The target was a transcriptional repressor from Spirochaetota.

Target sequence: MTKARKAVLEVLRTAERPLSASEISSLVSHCCDPVTIYRTLHYLEDKGLADSFVLHCTEHGTERYFTLLAPGEASFAHHHWFHCEHCHQFIDLGDCRIGTLVDAYQEELGIRVTGHTLYLTGVCPACSSVGGNGQEHDHRGHKSQSE

Starting binder: QFIEEFFRKLEEDLKDLFDDDDDLELILYIFMEFYPDIDGEELVEIAFRFFARYVKDPEDLRKFREIIERIYDELQ

Computed backbone of the complex, before any changes:
């Protein structure tokens, strides 16, 4: 297995949240150049071993975020994520829950759905409790992950 | 062991599923990370679902399943 593939897999395997391509590239910059990292991420996505979504963040810009996928699981066996607009942390929403919604659209419109992209944005519980005073805008390690 | 022998034989019989020489090691790494204690019958089903995404013709998909099941039977 190539050095780049090993490095990217290890970073994604140990991550507890989605990582952007630039974050992954920074974490492995000691062993692999960015072009190789982007090619590796596309390779993993094409193989169904990684999932991605494009996130628009006012602080970090627009980037593609990646998560590792369990091979051979059902089409909806992936997680969805919430991103806080204030502290920029992620909350794991758990297993995909849109199956019944997709079924309803397929039945009503006669379409065949083969994929979807879903993430939520908003204000996390910790930022909601302090957002009115405006004192803390960057809230690393915020408590929503522990509860 | 069984996972390694299964995928090695699958690569030999269905090389088109593997884009380069490194694919086998990658796929083994990921399967062993997610399914360290999987039994052989469950592995066959999960491997079939994983590789079926590359097979677009329904007739080819049926042949693909037969090949996977034959490999499993040979390794019993």
């Amino acid at each position: 297995m190539t050095k780049a593939r090993k490095a990217v897999l290890e970073v994604l395997r140990t991550a507890e949240r989605p990582l952007s391509a630039s974050e992954i590239s920074s974490l492995v910059s000691h062993c692999c150049d960015p072009v190789t990292i982007y090619r590796t991420l596309h390779y993993l996505e094409d193989k169904g071993l990684a999932d991605s979504f494009v996130l628009h963040c006012t602080e970090h810009g627009t980037e593609r975020y990646f998560t590792l996928l369990a091979p051979g699981e059902a089409s909806f066996a992936h997680h969805h994520w919430f991103h806080c607009e204030h502290c920029h942390q992620f909350i794991d929403l758990g297993d995909c829950r849109i199956g019944t919604l997709v079924d309803a659209y397929q039945e009503e419109l006669g379409i065949r759905v083969t994929g979807h992209t879903l993430y939520l944005t908003g204000v996390c519980p910790a930022c909601s409790s302090v957002g009115g005073n405006g004192q803390e805008h960057d809230h690393r390690g915020h408590k929503s992950q522990s509860e | 062991q069984f996972i390694e022998e299964f995928f090695r034989k699958l690569e030999e019989d269905l090389k088109d599923l593997f884009d380069d020489d490194d694919d086998l090691e990658l796929i083994l790494y990921i399967f062993m990370e997610f399914y360290p204690d999987i039994d052989g019958e469950e592995l066959v089903e999960i491997a079939f679902r994983f590789f079926a995404r590359y097979v677009k013709d329904p007739e080819d998909l049926r042949k693909f399943r037969e090949i996977i099941e034959r490999i499993y039977d040979e390794l019993q």

All structures and effects on binding described here were calculated, and only experiments could confirm them.

The first round, L26F/E33V/I46Y, was predicted to destabilize the complex relative to the starting design. In the binder's second helix, F26 kept leucine's contacts with target L9, Y43 and L44, trading M1 for R5 and K6, and V33 still lay against target R13. In the third helix, Y46 lost isoleucine's contact with target G72. The binder shifted, drawing its I30 and F31 off target P71, and the substitutions were dropped.

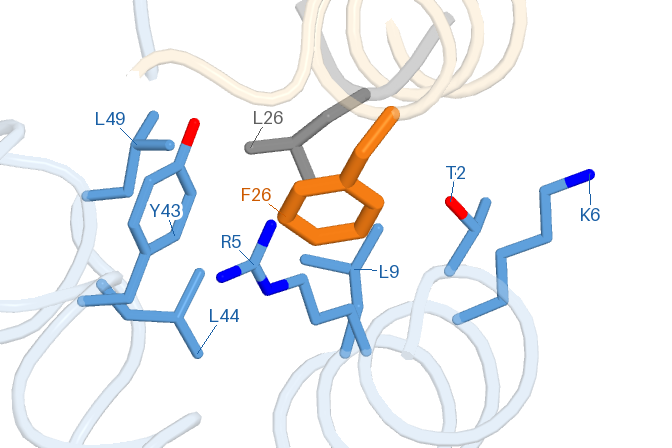
Binder L26F is shown with the old side chain in gray, the new one in orange, and target residues including R5, L9, Y43 and L44 in blue. Each close-up shows one of several predicted models, with close polar atoms joined by dashes; the text follows the consensus of the predictions, so the two can differ.

In round 2, I46Y/Y54Q ranked lower than the starting design. Y46 now reached target L49 and F76, but glutamine at loop position 54 lost the tyrosine's contact with target K47. The binder moved again, and its D23 lost a salt bridge to target R5.

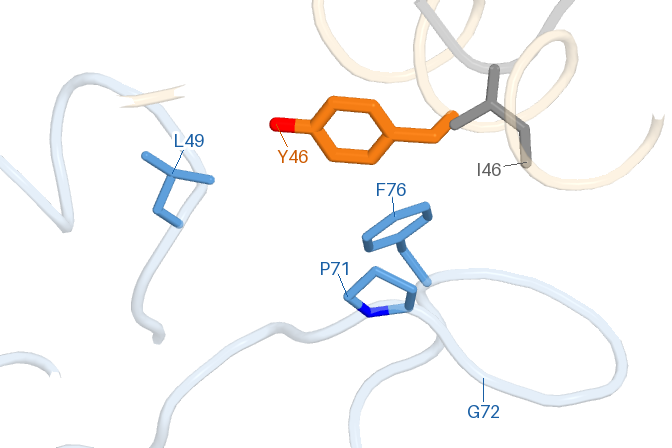
Binder I46Y is shown with target L49, P71, G72 and F76.

E25V/R49V, in round 3, was computed to be strongly unfavorable. Binder E25 and R49 had hydrogen-bonded to the backbone of target M1 and G72, respectively. Valine's side chain can form neither bond, a possible explanation, although the variant could not be placed reliably on the target.

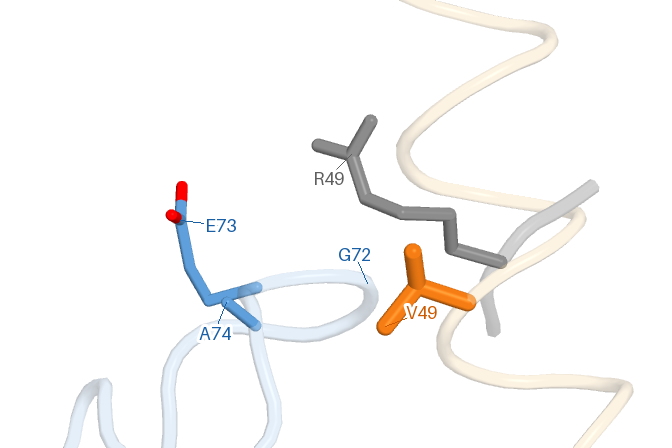
Binder R49V, laid onto the earlier pose, is shown near target G72, E73 and A74.

Round 4 tried D23L/I46V, which was predicted to destabilize the complex. Leucine gave up aspartate's salt bridge to target R5 and rested against target K47, while the shorter V46 no longer held target G72. In the shifted pose, binder R49 also lost its hydrogen bond to G72.

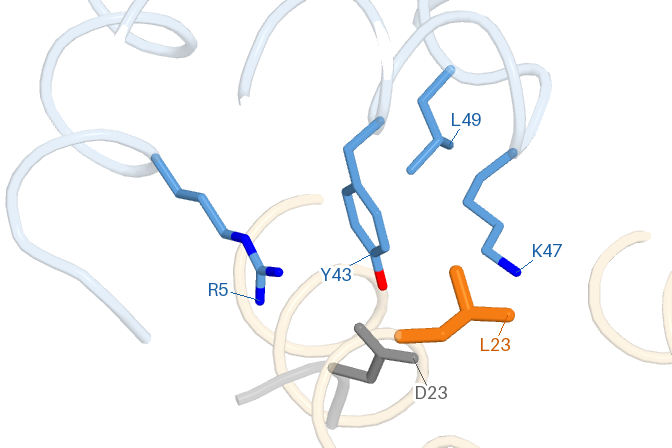
Binder D23L is shown with target R5, Y43, K47 and L49.

D23L/F31Y/Y54W ranked far lower in round 5. It removed the same salt bridge, added a hydroxyl to the ring touching target P71, and enlarged the ring beside target K47. With no dependable pose, the cost of lost charge could not be separated from that of added bulk.

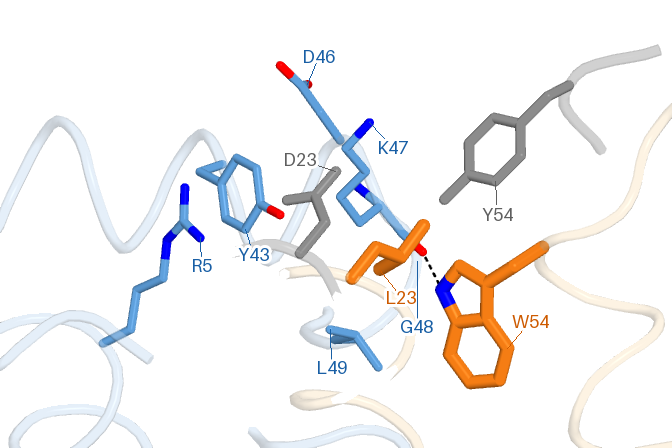
Binder D23L and Y54W are shown with target residues including R5, Y43 and K47.

In round 6, E25A/F31L/R53Q was computed to be highly unfavorable. The original side chains had touched target M1, P71 and K47, respectively, and every replacement was smaller. Contact may have weakened in several places at once, but the binder's position was too uncertain to tell.

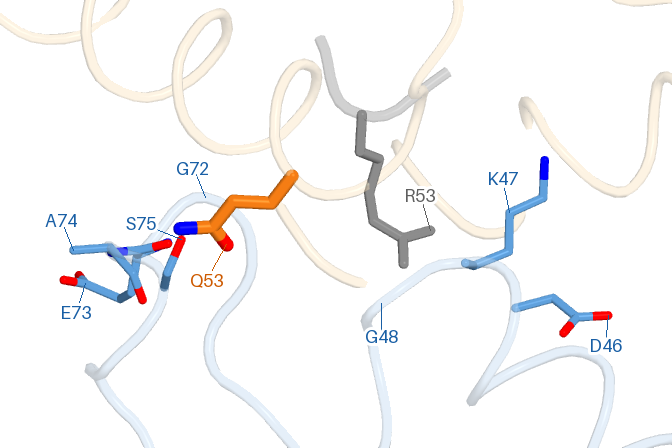
Binder R53Q, laid onto the earlier pose, is shown with target residues including D46, K47 and G48.

Round 7 introduced D22E/L26F/E41K, which was predicted to stabilize the complex and became the best design so far. F26 lay among target M1, R5, Y43 and L44, trading leucine's contact with L9 for R5. An aromatic ring plausibly suited these greasy side chains and the arginine's flat face. Binder positions 22 and 41 made no lasting target contact before or after. Since L26F had also been part of the lower-ranked round 1, the ring alone could not be credited.

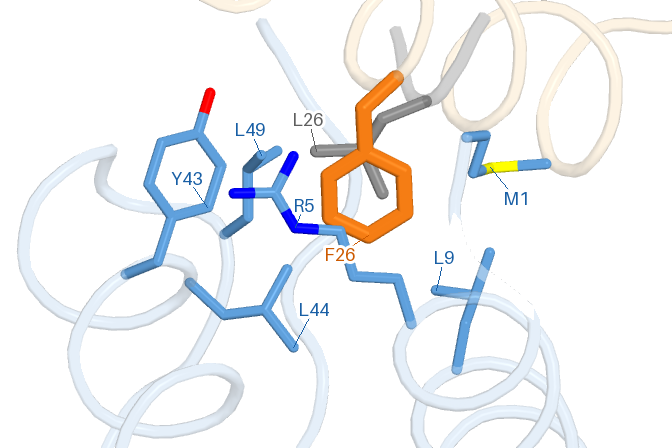
Binder L26F is shown with target M1, R5, L9, Y43, L44 and L49.

Against this new design, F26D/I27V ranked far lower in round 8. D26 gained a salt bridge to target R5 and a hydrogen bond to the backbone of target M1, but left target Y43 and L44. V27 lost a marginal contact with Y43, and binder D23 switched from target R5 to K47. The new polar bonds probably could not repay the loss of hydrophobic contact.

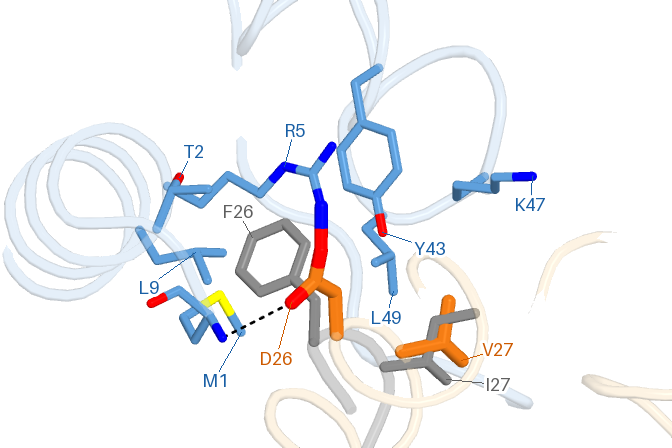
Binder F26D and I27V are shown with target residues including M1, R5, Y43 and K47.

Y29M/I46T/R49W, in round 9, was predicted to destabilize the complex severely. Binder Y29 had covered target M1, K6 and L9, while I46 and R49 had met target G72. Losing the ring or the arginine's hydrogen bond could have mattered, but no trustworthy arrangement emerged to show which.

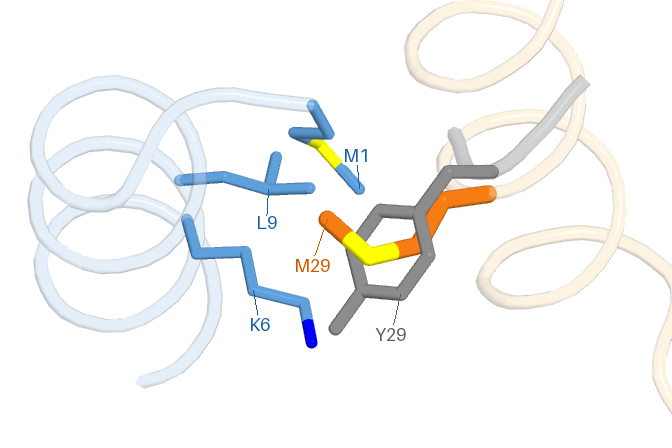
Binder Y29M is shown with target M1, K6 and L9.

Round 10, F34I/I46R, was computed to be very unfavorable. Binder F34 had spread across target L68, L69, A70 and P71, a nonpolar stretch that the smaller, branched isoleucine might cover poorly. R46 put a long, charged side chain where isoleucine had touched target G72. The new contacts could not be determined.

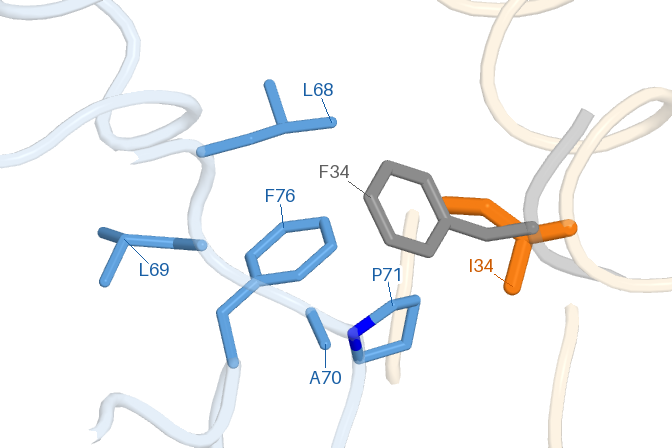
Binder F34I is shown with target L68, L69, A70, P71 and F76.

In round 11, F26E/R49D/R53E ranked far lower and yielded no convincing pose. It replaced the ring beside target Y43 and L44, the arginine bonded to target G72, and another arginine that grazed target K47 and G48. As in round 8, a carboxylate probably suited the hydrophobic site poorly, and aspartate could not donate arginine's hydrogen bond.

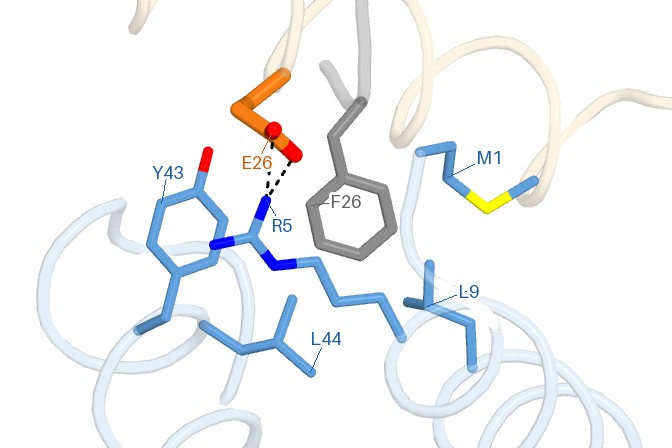
Binder F26E is shown with target M1, R5, L9, Y43 and L44.

E33V/Y54H was computed to be favorable in round 12 and was carried forward. V33 settled against target R13, which glutamate had only brushed. H54 hydrogen-bonded to the backbone of target D46, whereas tyrosine had bonded to that of K47. Binder D19 and D23 both formed salt bridges with target K47, and D23 left target R5 and bonded to Y43. This polar network may have contributed, as E33V had not sufficed in round 1.

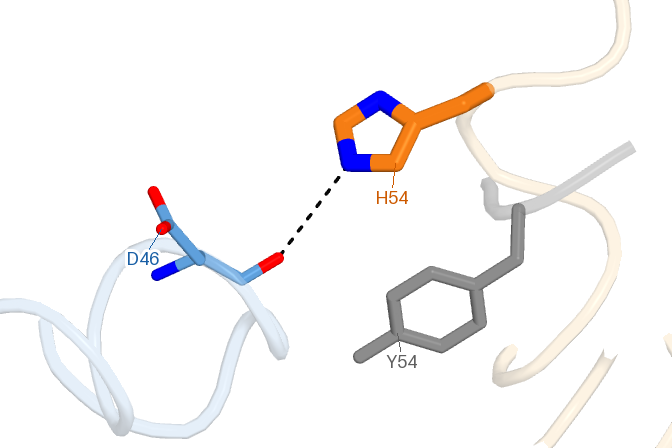
Binder Y54H is shown with target D46, with the old binder laid onto the new pose.

Round 13 tested I30A/F31L/R53Q, which was predicted to destabilize the complex greatly. Alanine kept isoleucine's contact with target L49 but lost L9 and P71, while L31 still touched P71. Q53 gave up arginine's hydrogen bond to the backbone of target D46 and its contacts with K47 and G48. Binder D19 also lost its salt bridge to K47, so the cost may have come from loosening both the nonpolar and polar patches.

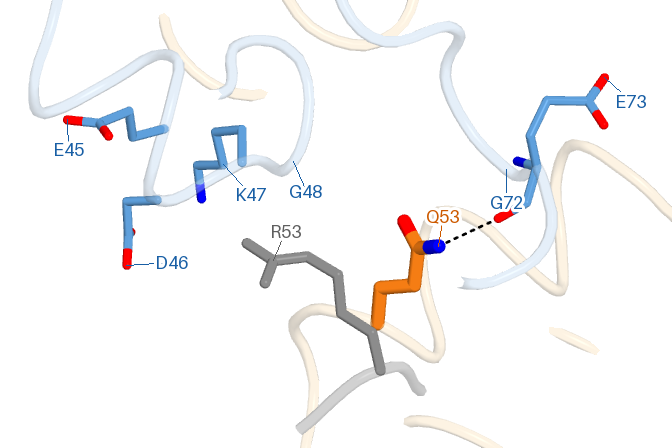
Binder R53Q is shown with target residues including D46, K47, G48 and G72.

D19Y/V33E/F50N ranked far lower in round 14. It removed the aspartate paired with target K47, restored glutamate beside target R13, and put a small polar residue where binder F50 had touched target K47, L49 and P71. Losing a salt bridge and a ring was a plausible cause, though the pose remained unresolved.

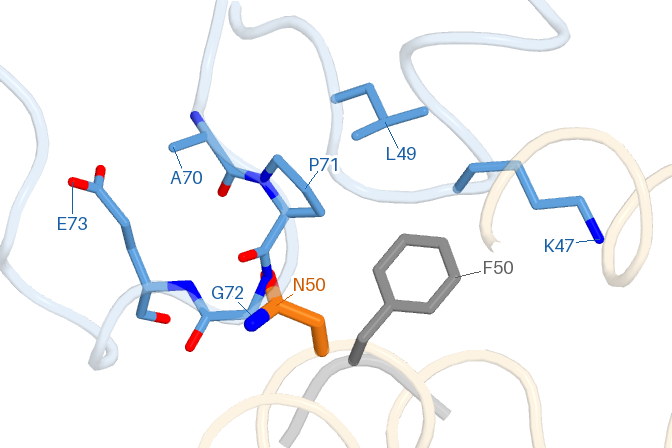
Binder F50N, laid onto the earlier pose, is shown with target residues including K47, L49 and P71.

In round 15, I30A/I46Y/F50Y was predicted to stabilize the complex and became the best design so far. Y50 kept a ring against target P71 and gained a hydrogen bond to the backbone of target K47. A30 only skimmed target L9 and L49, and Y46 lay loosely near target P71, G72 and E73. Binder F26 reached target L49 and binder E25 paired with target K6, although H54 lost its bond to target D46. I30A and I46Y had both appeared in lower-ranked designs, which made Y50 an appealing explanation, but it was never tested alone.

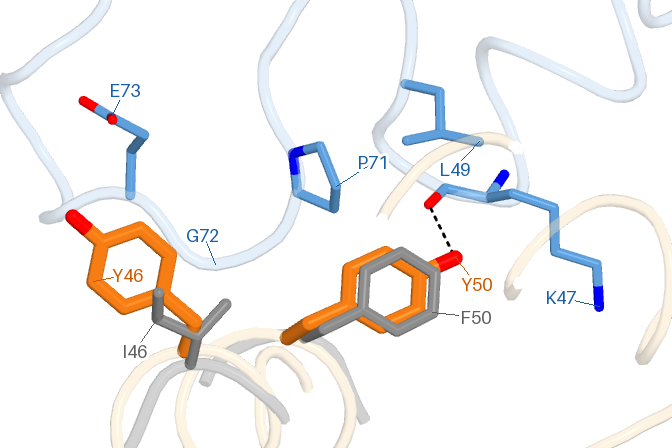
Binder F50Y and I46Y are shown with target K47, L49, P71, G72 and E73.

E22D/F31L/F34S, in round 16, was computed to be strongly unfavorable. D22 lost glutamate's contact with target M1, L31 moved from target P71 to L49, and serine only grazed the stretch from target L68 to P71 that F34 had covered. The binder shifted and lost the salt bridges from its D19 and E25. Removing both rings beside the proline may have unseated it.

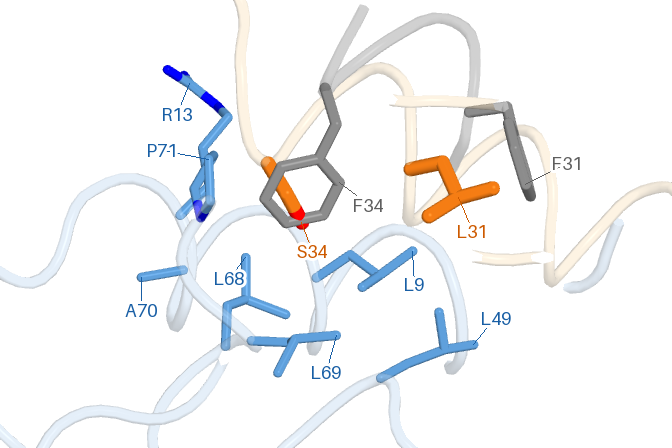
Binder F34S and F31L are shown with target residues including L49, L68, A70 and P71.

In round 17, E22A/Y29W ranked about level with the best design so far and was not adopted. A22 lost contact with target M1. W29 still lay against target K6 and L9, and touched target E10 without the tyrosine's hydrogen bond. Either large ring seemed able to cover this helical surface.

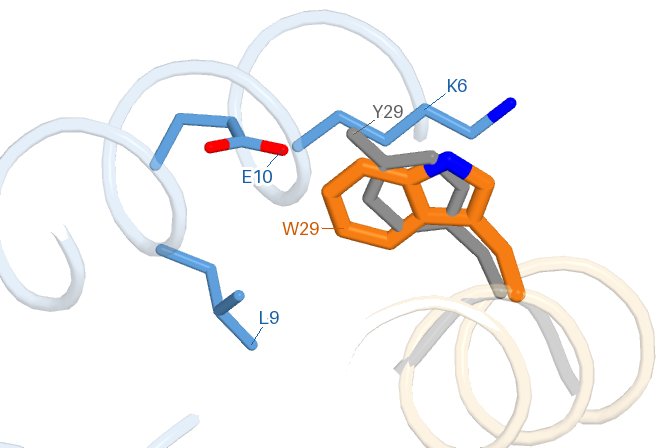
Binder Y29W is shown with target K6, L9 and E10.

The best design overall came from round 15. It carried D22E/L26F/I30A/E33V/E41K/I46Y/F50Y/Y54H and ranked far higher than the starting design, with a confidently predicted interface.

Final binder: QFIEEFFRKLEEDLKDLFDDDEDLEFILYAFMVFYPDIDGKELVEYAFRYFARHVKDPEDLRKFREIIERIYDELQ

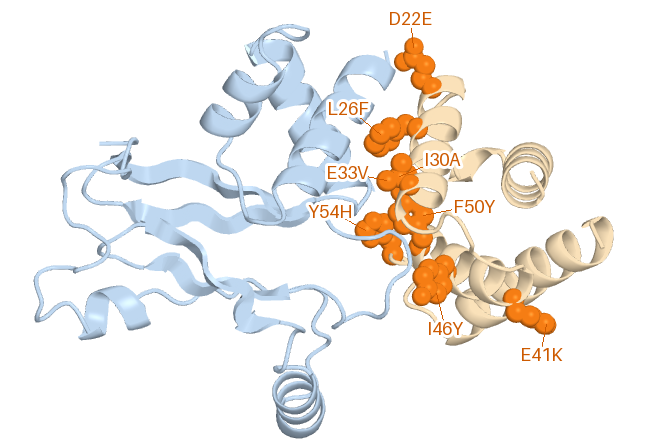
The whole final complex is shown with the target in pale blue, the binder in pale orange, and side chains that differ from the start as orange spheres.

The predictions favored a binder that covered the target's nonpolar surfaces with rings. On the helical face, these were F26 against target L9, Y43, L44 and L49, and tyrosine or tryptophan at binder position 29 against target K6 and L9. Around target P71 they were binder F31, F34, Y35 and Y50. At the edges, the favored design used acidic D19 and D23 for target K47, acidic E25 for target K6, and V33 against target R13. Binder Y50 and R53 hydrogen-bonded to the backbone of target K47, and R49 to that of target G72.

Binder positions 30, 46 and 54 accepted change in the right combination. The predictions argued against acids at position 26, smaller nonaromatic side chains at 31, 34 or 50, leucine at 23, and replacing R49 or R53. Because every round combined substitutions, these preferences were inferred from groups of changes rather than established for single residues.